# Shaping an antibody Fv against the sulfur carrier protein CysO

Our target, archaeal CysO: MVIVRLATPLRKFSGGKPEIKTEGSTVREVIDNIEAKSPGFADKILDDSDIKQFINIFHNNEDIRFQKGIDTEIKPDDVLSILPAVSGG

Our starting Fv: VH: QVQLQQPGAELVKPGASVKLSCKASGYTSTDAYMHWVKQRPGRGLEWIGRIIVEIGVPAYNEKFKSKATLQVDKPSSTAYMQLSSLTSEDSAVYYCARVEIDEDGAFEYWGQGTTLTVSS VL: QAVVTQESALTTSPGETVTLTCRSSTGIDISDAYVNWVQEKPDHLFTGLIGGTSNRLPGVPARFSGSLIGDKAALTITGGQTEDEAIYFCALGYDQRWVFGGGTKLTVL

Modelled complex:
Amino acid sequence: MVIVRLATPLRKFSGGKPEIKTEGSTVREVIDNIEAKSPGFADKILDDSDIKQFINIFHNNEDIRFQKGIDTEIKPDDVLSILPAVSGG
Amino acid sequence: QVQLQQPGAELVKPGASVKLSCKASGYTSTDAYMHWVKQRPGRGLEWIGRIIVEIGVPAYNEKFKSKATLQVDKPSSTAYMQLSSLTSEDSAVYYCARVEIDEDGAFEYWGQGTTLTVSS
Amino acid sequence: QAVVTQESALTTSPGETVTLTCRSSTGIDISDAYVNWVQEKPDHLFTGLIGGTSNRLPGVPARFSGSLIGDKAALTITGGQTEDEAIYFCALGYDQRWVFGGGTKLTVL
């Protein structure tokens, strides 16, 4: 199980919770699994199957853009953090 | 109204470490970035790094990666920056700046700065 | 490493329009960066002005505007006032990293 932390603007997809757990061995799979439970999530996160410019995703405190992006490999008990990019973030 | 409170001054010896604090109040959400910025006369501003307050995730300027460690203590609403192996080059004013995520924020709120003097 | 360059000093008069510029060296395409503008007044008083290249922050006077002009970011003060005398910094953000400029000292005479 992967721990997924969502910033406040995204918590409508986690039932208002700051964290949810889900399955997935890549960032892409995790996003797909959240979408399956909470329709509309992928539309907030993805633009044509890649992460939107306005979304930051961290895998164990590292920006996935410095890893393999949406195809970043994830191990059990890893942490993803997903939040909107802001002008000063 | 968001306010950031920093100690006015710190005096430390070369080779020591120091932990600078930045206490936030007046915010409505913990979804924020806390940035740290160094200012020396004639050298402009240097971005040290930032930490995502809610989840404690830091990012660093490569120049400062071995010098600075960023932390947050959510219960006390306080961000910290530890500077290690201090030299005279670390003498500067250090600011925290807070960016609100849920308002598509930028560098909106600044502390008054802590003047760090590294002197033997 | 990227370097952000600003004019060292500019002089203007009340009622005049002045434009401060911000240019990146290699490594940052300014059209792909977040551009922020910050004002420093005496006693280390910092105030955010512009985020996202052109978005005026709440409470910032309408005379301040941000834009891109060619390969530079620009802060324009339309009808400058004596209280606008300050140091202005730009900050360029990309890939969640930030580089500040050296600051422009604006004098209003």
């Amino acid at each position: 199980m992967v721990i997924v932390r969502l910033a406040t603007p995204l918590r409508k997809f986690s039932g208002g919770k700051p964290e949810i757990k889900t399955e997935g061995s890549t960032v892409r799979e995790v996003i797909d699994n959240i979408e399956a439970k909470s329709p509309g999530f992928a539309d907030k996160i993805l633009d044509d199957s890649d992460i939107k410019q306005f979304i930051n995703i961290f895998h164990n405190n590292e920006d996935i853009r410095f890893q393999k992006g949406i195809d970043t490999e994830i191990k059990p008990d890893d942490v993803l953090s997903i939040l909107p990019a802001v002008s000063g973030g | 109204q968001v306010q950031l409170q920093q100690p006015g001054a710190e005096l430390v010896k070369p080779g020591a470490s120091v932990k600078l604090s930045c206490k936030a109040s007046g915010y409505t959400s913990t979804d924020a970035y806390m940035h740290w910025v160094k200012q020396r006369p004639g050298r402009g501003l240097e971005w040290i790094g930032r930490i995502i307050v809610e989840i404690g995730v830091p990012a660093y300027n490569e120049k400062f990666k071995s010098k600075a460690t960023l932390q947050v203590d959510k219960p006390s609403s306080t961000a910290y920056m530890q500077l290690s192996s201090l030299t005279s080059e670390d003498s500067a004013v250090y600011y925290c700046a807070r960016v609100e995520i849920d308002e598509d924020g930028a560098f909106e709120y600044w502390g008054q700065g802590t003047t760090l003097t590294v002197s033997s | 490493q990227a370097v952000v360059t600003q004019e060292s000093a500019l002089t203007t008069s009340p009622g005049e329009t002045v434009t401060l510029t911000c240019r990146s060296s290699t490594g940052i395409d300014i059209s792909d960066a977040y551009v922020n503008w910050v004002q420093e007044k005496p006693d280390h008083l910092f105030t955010g002005l512009i985020g996202g290249t052109s978005n005026r922050l709440p409470g910032v006077p309408a005379r301040f505007s941000g834009s891109l002009i060619g390969d530079k970011a620009a802060l324009t003060i339309t009808g400058g006032q004596t209280e606008d005398e300050a140091i202005y910094f730009c900050a360029l953000g990309y890939d969640q990293r930030w580089v500040f400029g050296g600051g422009t000292k604006l004098t209003v005479l």

The site on CysO spans a helical patch bearing T8, P9 and R11, a sheet face with N56, F58 and L83, loops carrying Q53, N61, D63 and R65, and the C-terminal tail, V86 to G89. At the start, VH covers the helix and much of the sheet, and both chains hold the tail.

Antibody residues carry a VH or VL label and are numbered sequentially along each chain; unlabeled residues belong to CysO. Every structure and binding effect here is computed, and none has been tested experimentally.

## 1. VH I52V/V57T

We begin in CDR-H2 with VH I52V/V57T, which is predicted to stabilize the complex. The shorter VH V52 keeps F58 but lets go of L83. VH T57 also stays against F58, and its hydroxyl offers a polar partner for the neighboring loop, where it hydrogen-bonds to the N61 backbone. The pose shifts too, bringing VH Y33 into a hydrogen bond with N56. This becomes our working design.

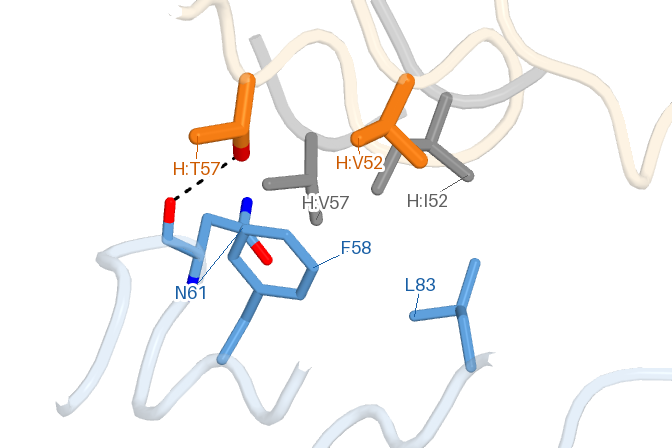
VH I52V/V57T beside F58, N61 and L83, with old side chains gray, new ones orange and target residues blue. Each close-up shows one of several predicted models, with close polar atoms joined by dashes; the text follows the consensus of the predictions, so the two can differ.

## 2. VH V52I

Restoring isoleucine with VH V52I is predicted to destabilize the complex. Either residue touches F58, and the larger one does not recover L83. Some tail contacts even return, so the contacts alone do not explain the loss. Still, valine is favored alongside VH T57, perhaps because it fits more easily, and we keep it.

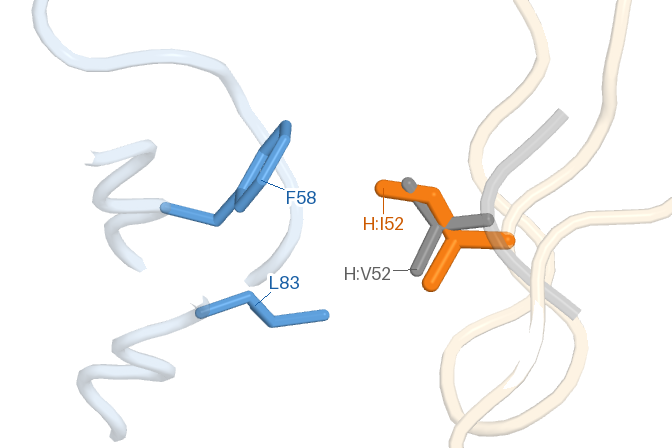
VH V52I with the target's F58 and L83.

## 3. VH I101L/VL Q96R

Next comes VH I101L/VL Q96R, and the prediction is a more stable complex. In CDR-H3, leucine retains L83 and trades P9 and P84 for S87. In CDR-L3, glutamine simply rested against R65, whereas arginine also hydrogen-bonds to N56 and the backbones of Q53 and I55. Those bonds may outweigh its proximity to the positive R65, though we cannot separate the two swaps. Both enter the working design.

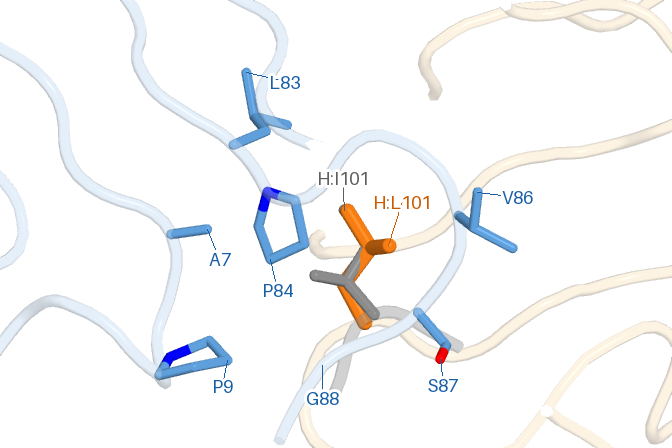
VH I101L among target residues including P9, L83, P84 and S87.

## 4. VL D32W

VL D32W, in CDR-L1, is predicted to destabilize the complex severely. The aspartate only grazes Q53 and F54, and tryptophan finds no lasting partner. The contacts say little about so large a loss, although a bulky ring might disturb the loop. Aspartate stays.

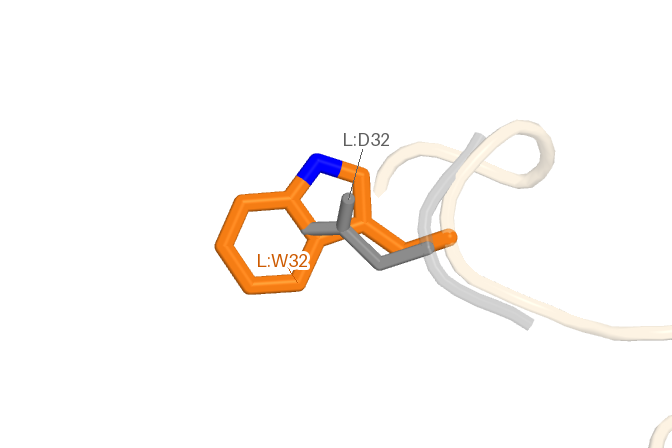
VL D32W, with no target residue near enough to draw.

## 5. VH I55S/VL W98I

With VH I55S/VL W98I, predicted stability falls sharply. Before the swaps, VH I55 lies against F58 and N61, and VL W98 against V86; afterward, the Fv cannot be placed reliably. Losing nonpolar surface at both sheet and tail is a plausible cause, and we keep neither swap.

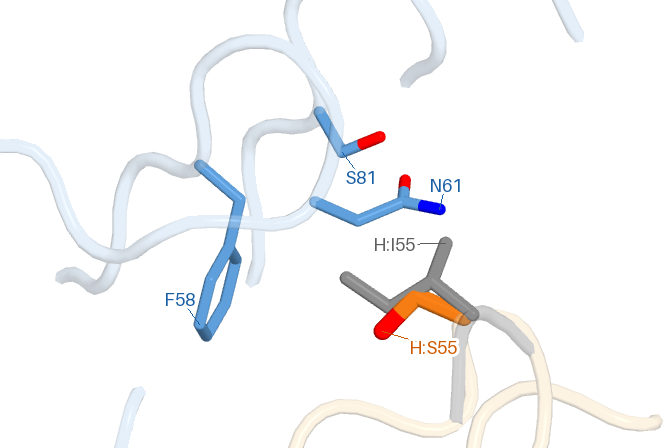
VH I55S overlaid on the earlier design's pose, near F58, N61 and S81.

## 6. VL G52E

VL G52E leaves predicted stability essentially unchanged. In the current pose, neither glycine nor glutamate at this CDR-L2 position makes a persistent contact with CysO, so the added charge apparently has nothing to act on. We stay with glycine.

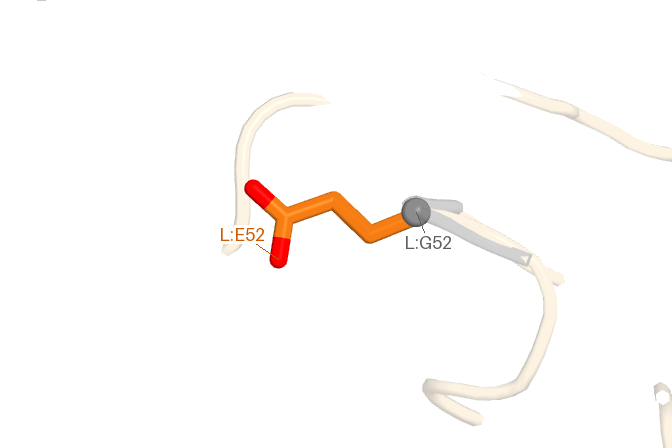
VL G52E, with no target residue within drawing range.

## 7. VH D31N

In CDR-H1, VH D31N is predicted to destabilize the complex greatly. Aspartate touches A7, hydrogen-bonds to both the side chain and backbone of T8, and forms a salt bridge with R11. Asparagine keeps only the bond to the T8 side chain. Since the two residues are almost the same size, the negative charge is probably what matters. We retain aspartate.

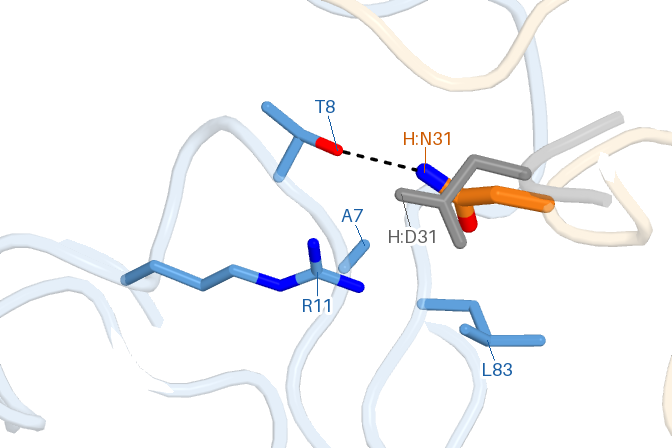
VH D31N beside A7, T8, R11 and L83.

## 8. VH D31R/VL R96G

For VH D31R/VL R96G, we see a large predicted destabilization. No dependable binding arrangement emerges, so we reason from the old contacts. Arginine at VH 31 would face R11 with a like charge, while glycine at VL 96 has no side chain to reach Q53, I55 or N56. Either could be costly, and both are dropped.

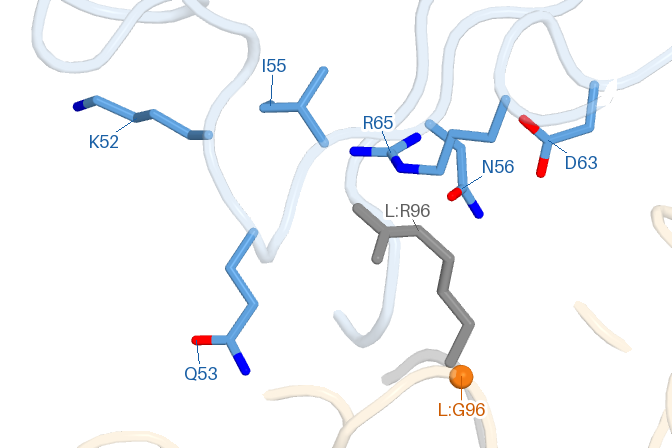
VL R96G overlaid on the earlier design's pose, near Q53, I55, N56, D63 and R65.

## 9. VH T57N/G105V

VH T57N/G105V is predicted to make the complex less stable. Asparagine preserves threonine's contacts with F58 and the N61 backbone. In CDR-H3, valine touches V86, but the glycine's backbone hydrogen bond to S87 disappears, as does the contact between VH V99 and S87. That suggests trouble at the tail, although neither swap is tested alone. The working design stands.

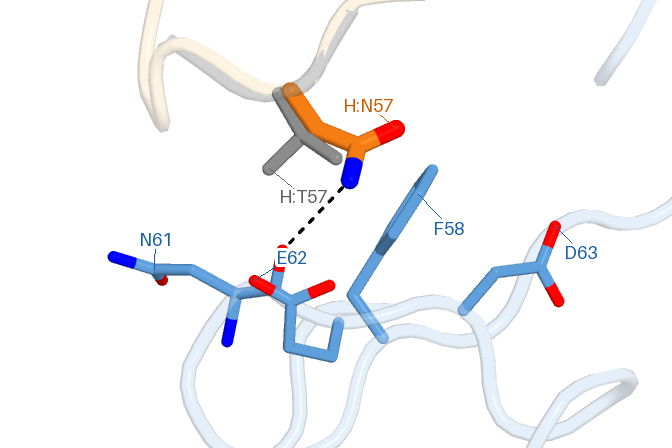
VH T57N with F58, N61, E62 and D63.

## 10. VH D31Q/VL Y34T

Predicted stability drops with VH D31Q/VL Y34T. Glutamine keeps A7 and the T8 backbone, but loses the T8 side chain and offers R11 a neutral hydrogen bond in place of a salt bridge. In CDR-L1, tyrosine spans F54, V86 and S87; the smaller threonine touches V86 and bonds to the S87 backbone, but no longer reaches F54. Both losses may contribute, and neither swap is kept.

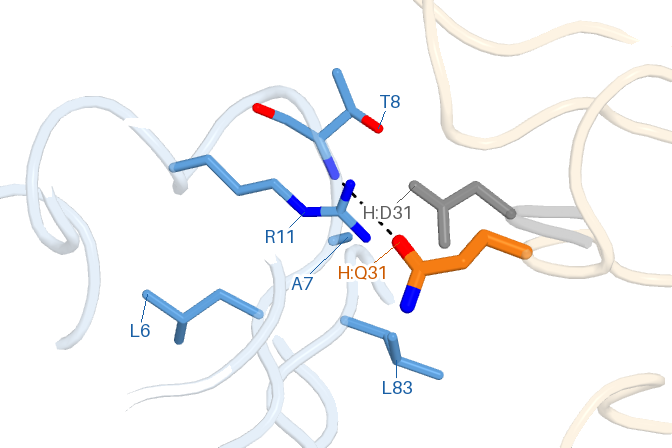
VH D31Q near A7, T8, R11 and L83.

## 11. VH V99S/VL R96K

The pair VH V99S/VL R96K is predicted to destabilize the complex strongly, leaving its geometry uncertain. Serine removes nonpolar surface that lay against S87. Lysine preserves the charge at VL 96, but lacks the broad guanidinium group suited to bridging Q53, I55 and N56. We cannot tell which matters more, and we discard both.

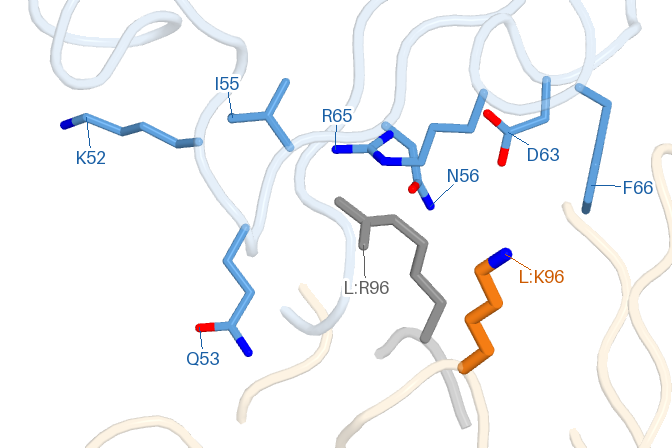
VL R96K overlaid on the earlier design's pose, with Q53, I55, N56, D63 and R65.

## 12. VH I55T/L101G

VH I55T/L101G brings a steep fall in predicted stability. The model gives no trustworthy placement, but both swaps shrink side chains that covered the sheet: VH I55 at F58 and N61, and VH L101 at L83 and the tail's S87. Reduced hydrophobic cover is a likely reason, so isoleucine and leucine remain.

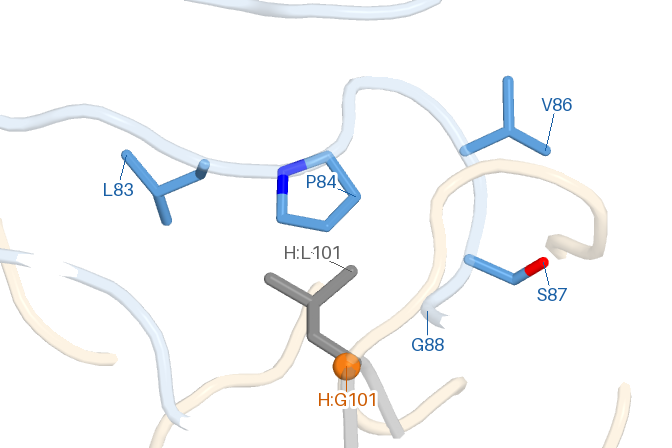
VH L101G overlaid on the earlier design's pose, near L83, P84, V86, S87 and G88.

## 13. VH F107T

VH F107T, near the end of CDR-H3, is predicted to stabilize the complex. Neither residue has a sustained contact with CysO, so the effect is presumably indirect, perhaps through the loop's seating. VH Y33 gains L83, VH L101 gains P9, and VH R50 hydrogen-bonds to the G89 backbone, while some contacts with A85, V86 and S87 lapse. Threonine joins the working design.

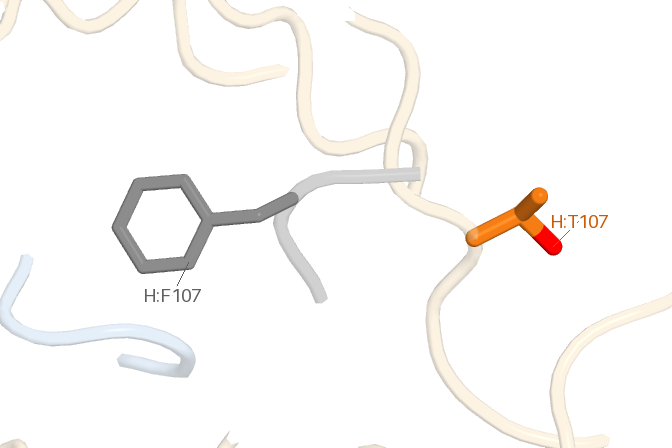
VH F107T, with the old binder overlaid on the new pose and no target residue close enough to draw.

## 14. VH L101M/VL R96Q

VH L101M/VL R96Q is predicted to destabilize the complex. Methionine keeps P9 and L83 and adds P84 and V86. However, VL R96 forms a salt bridge with D63 in the working design, and glutamine instead bonds to the Q53 backbone. The contacts from VH Y33 to L83 and VH R50 to G89 also vanish. These losses may outweigh the extra packing, and we keep leucine and arginine.

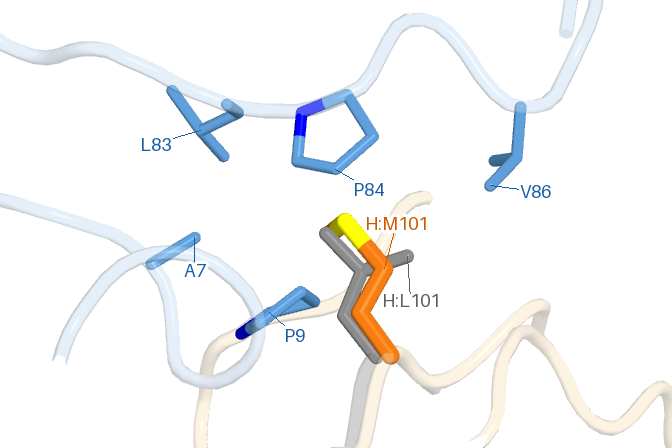
VH L101M among A7, P9, L83, P84 and V86.

## 15. VL R97I

VL R97I makes no appreciable difference to predicted stability. Arginine and isoleucine both merely brush G88, which suggests that this CDR-L3 side chain contributes little to the interface. We leave it as arginine.

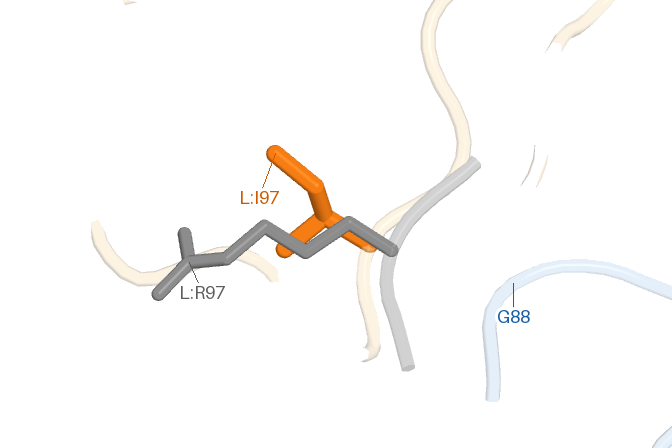
VL R97I beside the target's G88.

## What CysO asks of a binder

The best overall is design 13, carrying VH I52V/V57T/I101L/F107T and VL Q96R. Its interface is modeled with confidence, and its complex is predicted to be far more stable than the starting one.

The final Fv: VH: QVQLQQPGAELVKPGASVKLSCKASGYTSTDAYMHWVKQRPGRGLEWIGRIVVEIGTPAYNEKFKSKATLQVDKPSSTAYMQLSSLTSEDSAVYYCARVELDEDGATEYWGQGTTLTVSS VL: QAVVTQESALTTSPGETVTLTCRSSTGIDISDAYVNWVQEKPDHLFTGLIGGTSNRLPGVPARFSGSLIGDKAALTITGGQTEDEAIYFCALGYDRRWVFGGGTKLTVL

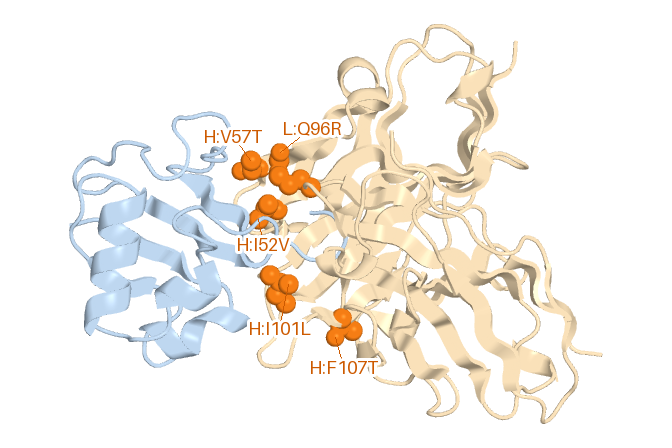
The final complex, with CysO pale blue, the Fv pale orange and side chains that differ from the start shown as orange spheres.

Most clearly, the predictions favor aspartate at VH 31, facing T8 and R11. Over F58 and L83, they favor aliphatic cover from VH V52, I55 and L101, with VH T57 and Y33 adding hydrogen bonds to N61 and N56. Near D63 they favor arginine at VL 96, although that evidence comes entirely from paired swaps.

The favored design holds the tail with aromatic VL Y34 and W98 and polar VL N36 and VH R50. Behind the interface, threonine is preferred to phenylalanine at VH 107.

The predictions argue against removing the negative charge at VH 31, enlarging VH V52 to isoleucine, or placing tryptophan at VL 32. More tentatively, they discourage shrinking the hydrophobic residues over the sheet and tail, or replacing VH G105 with valine.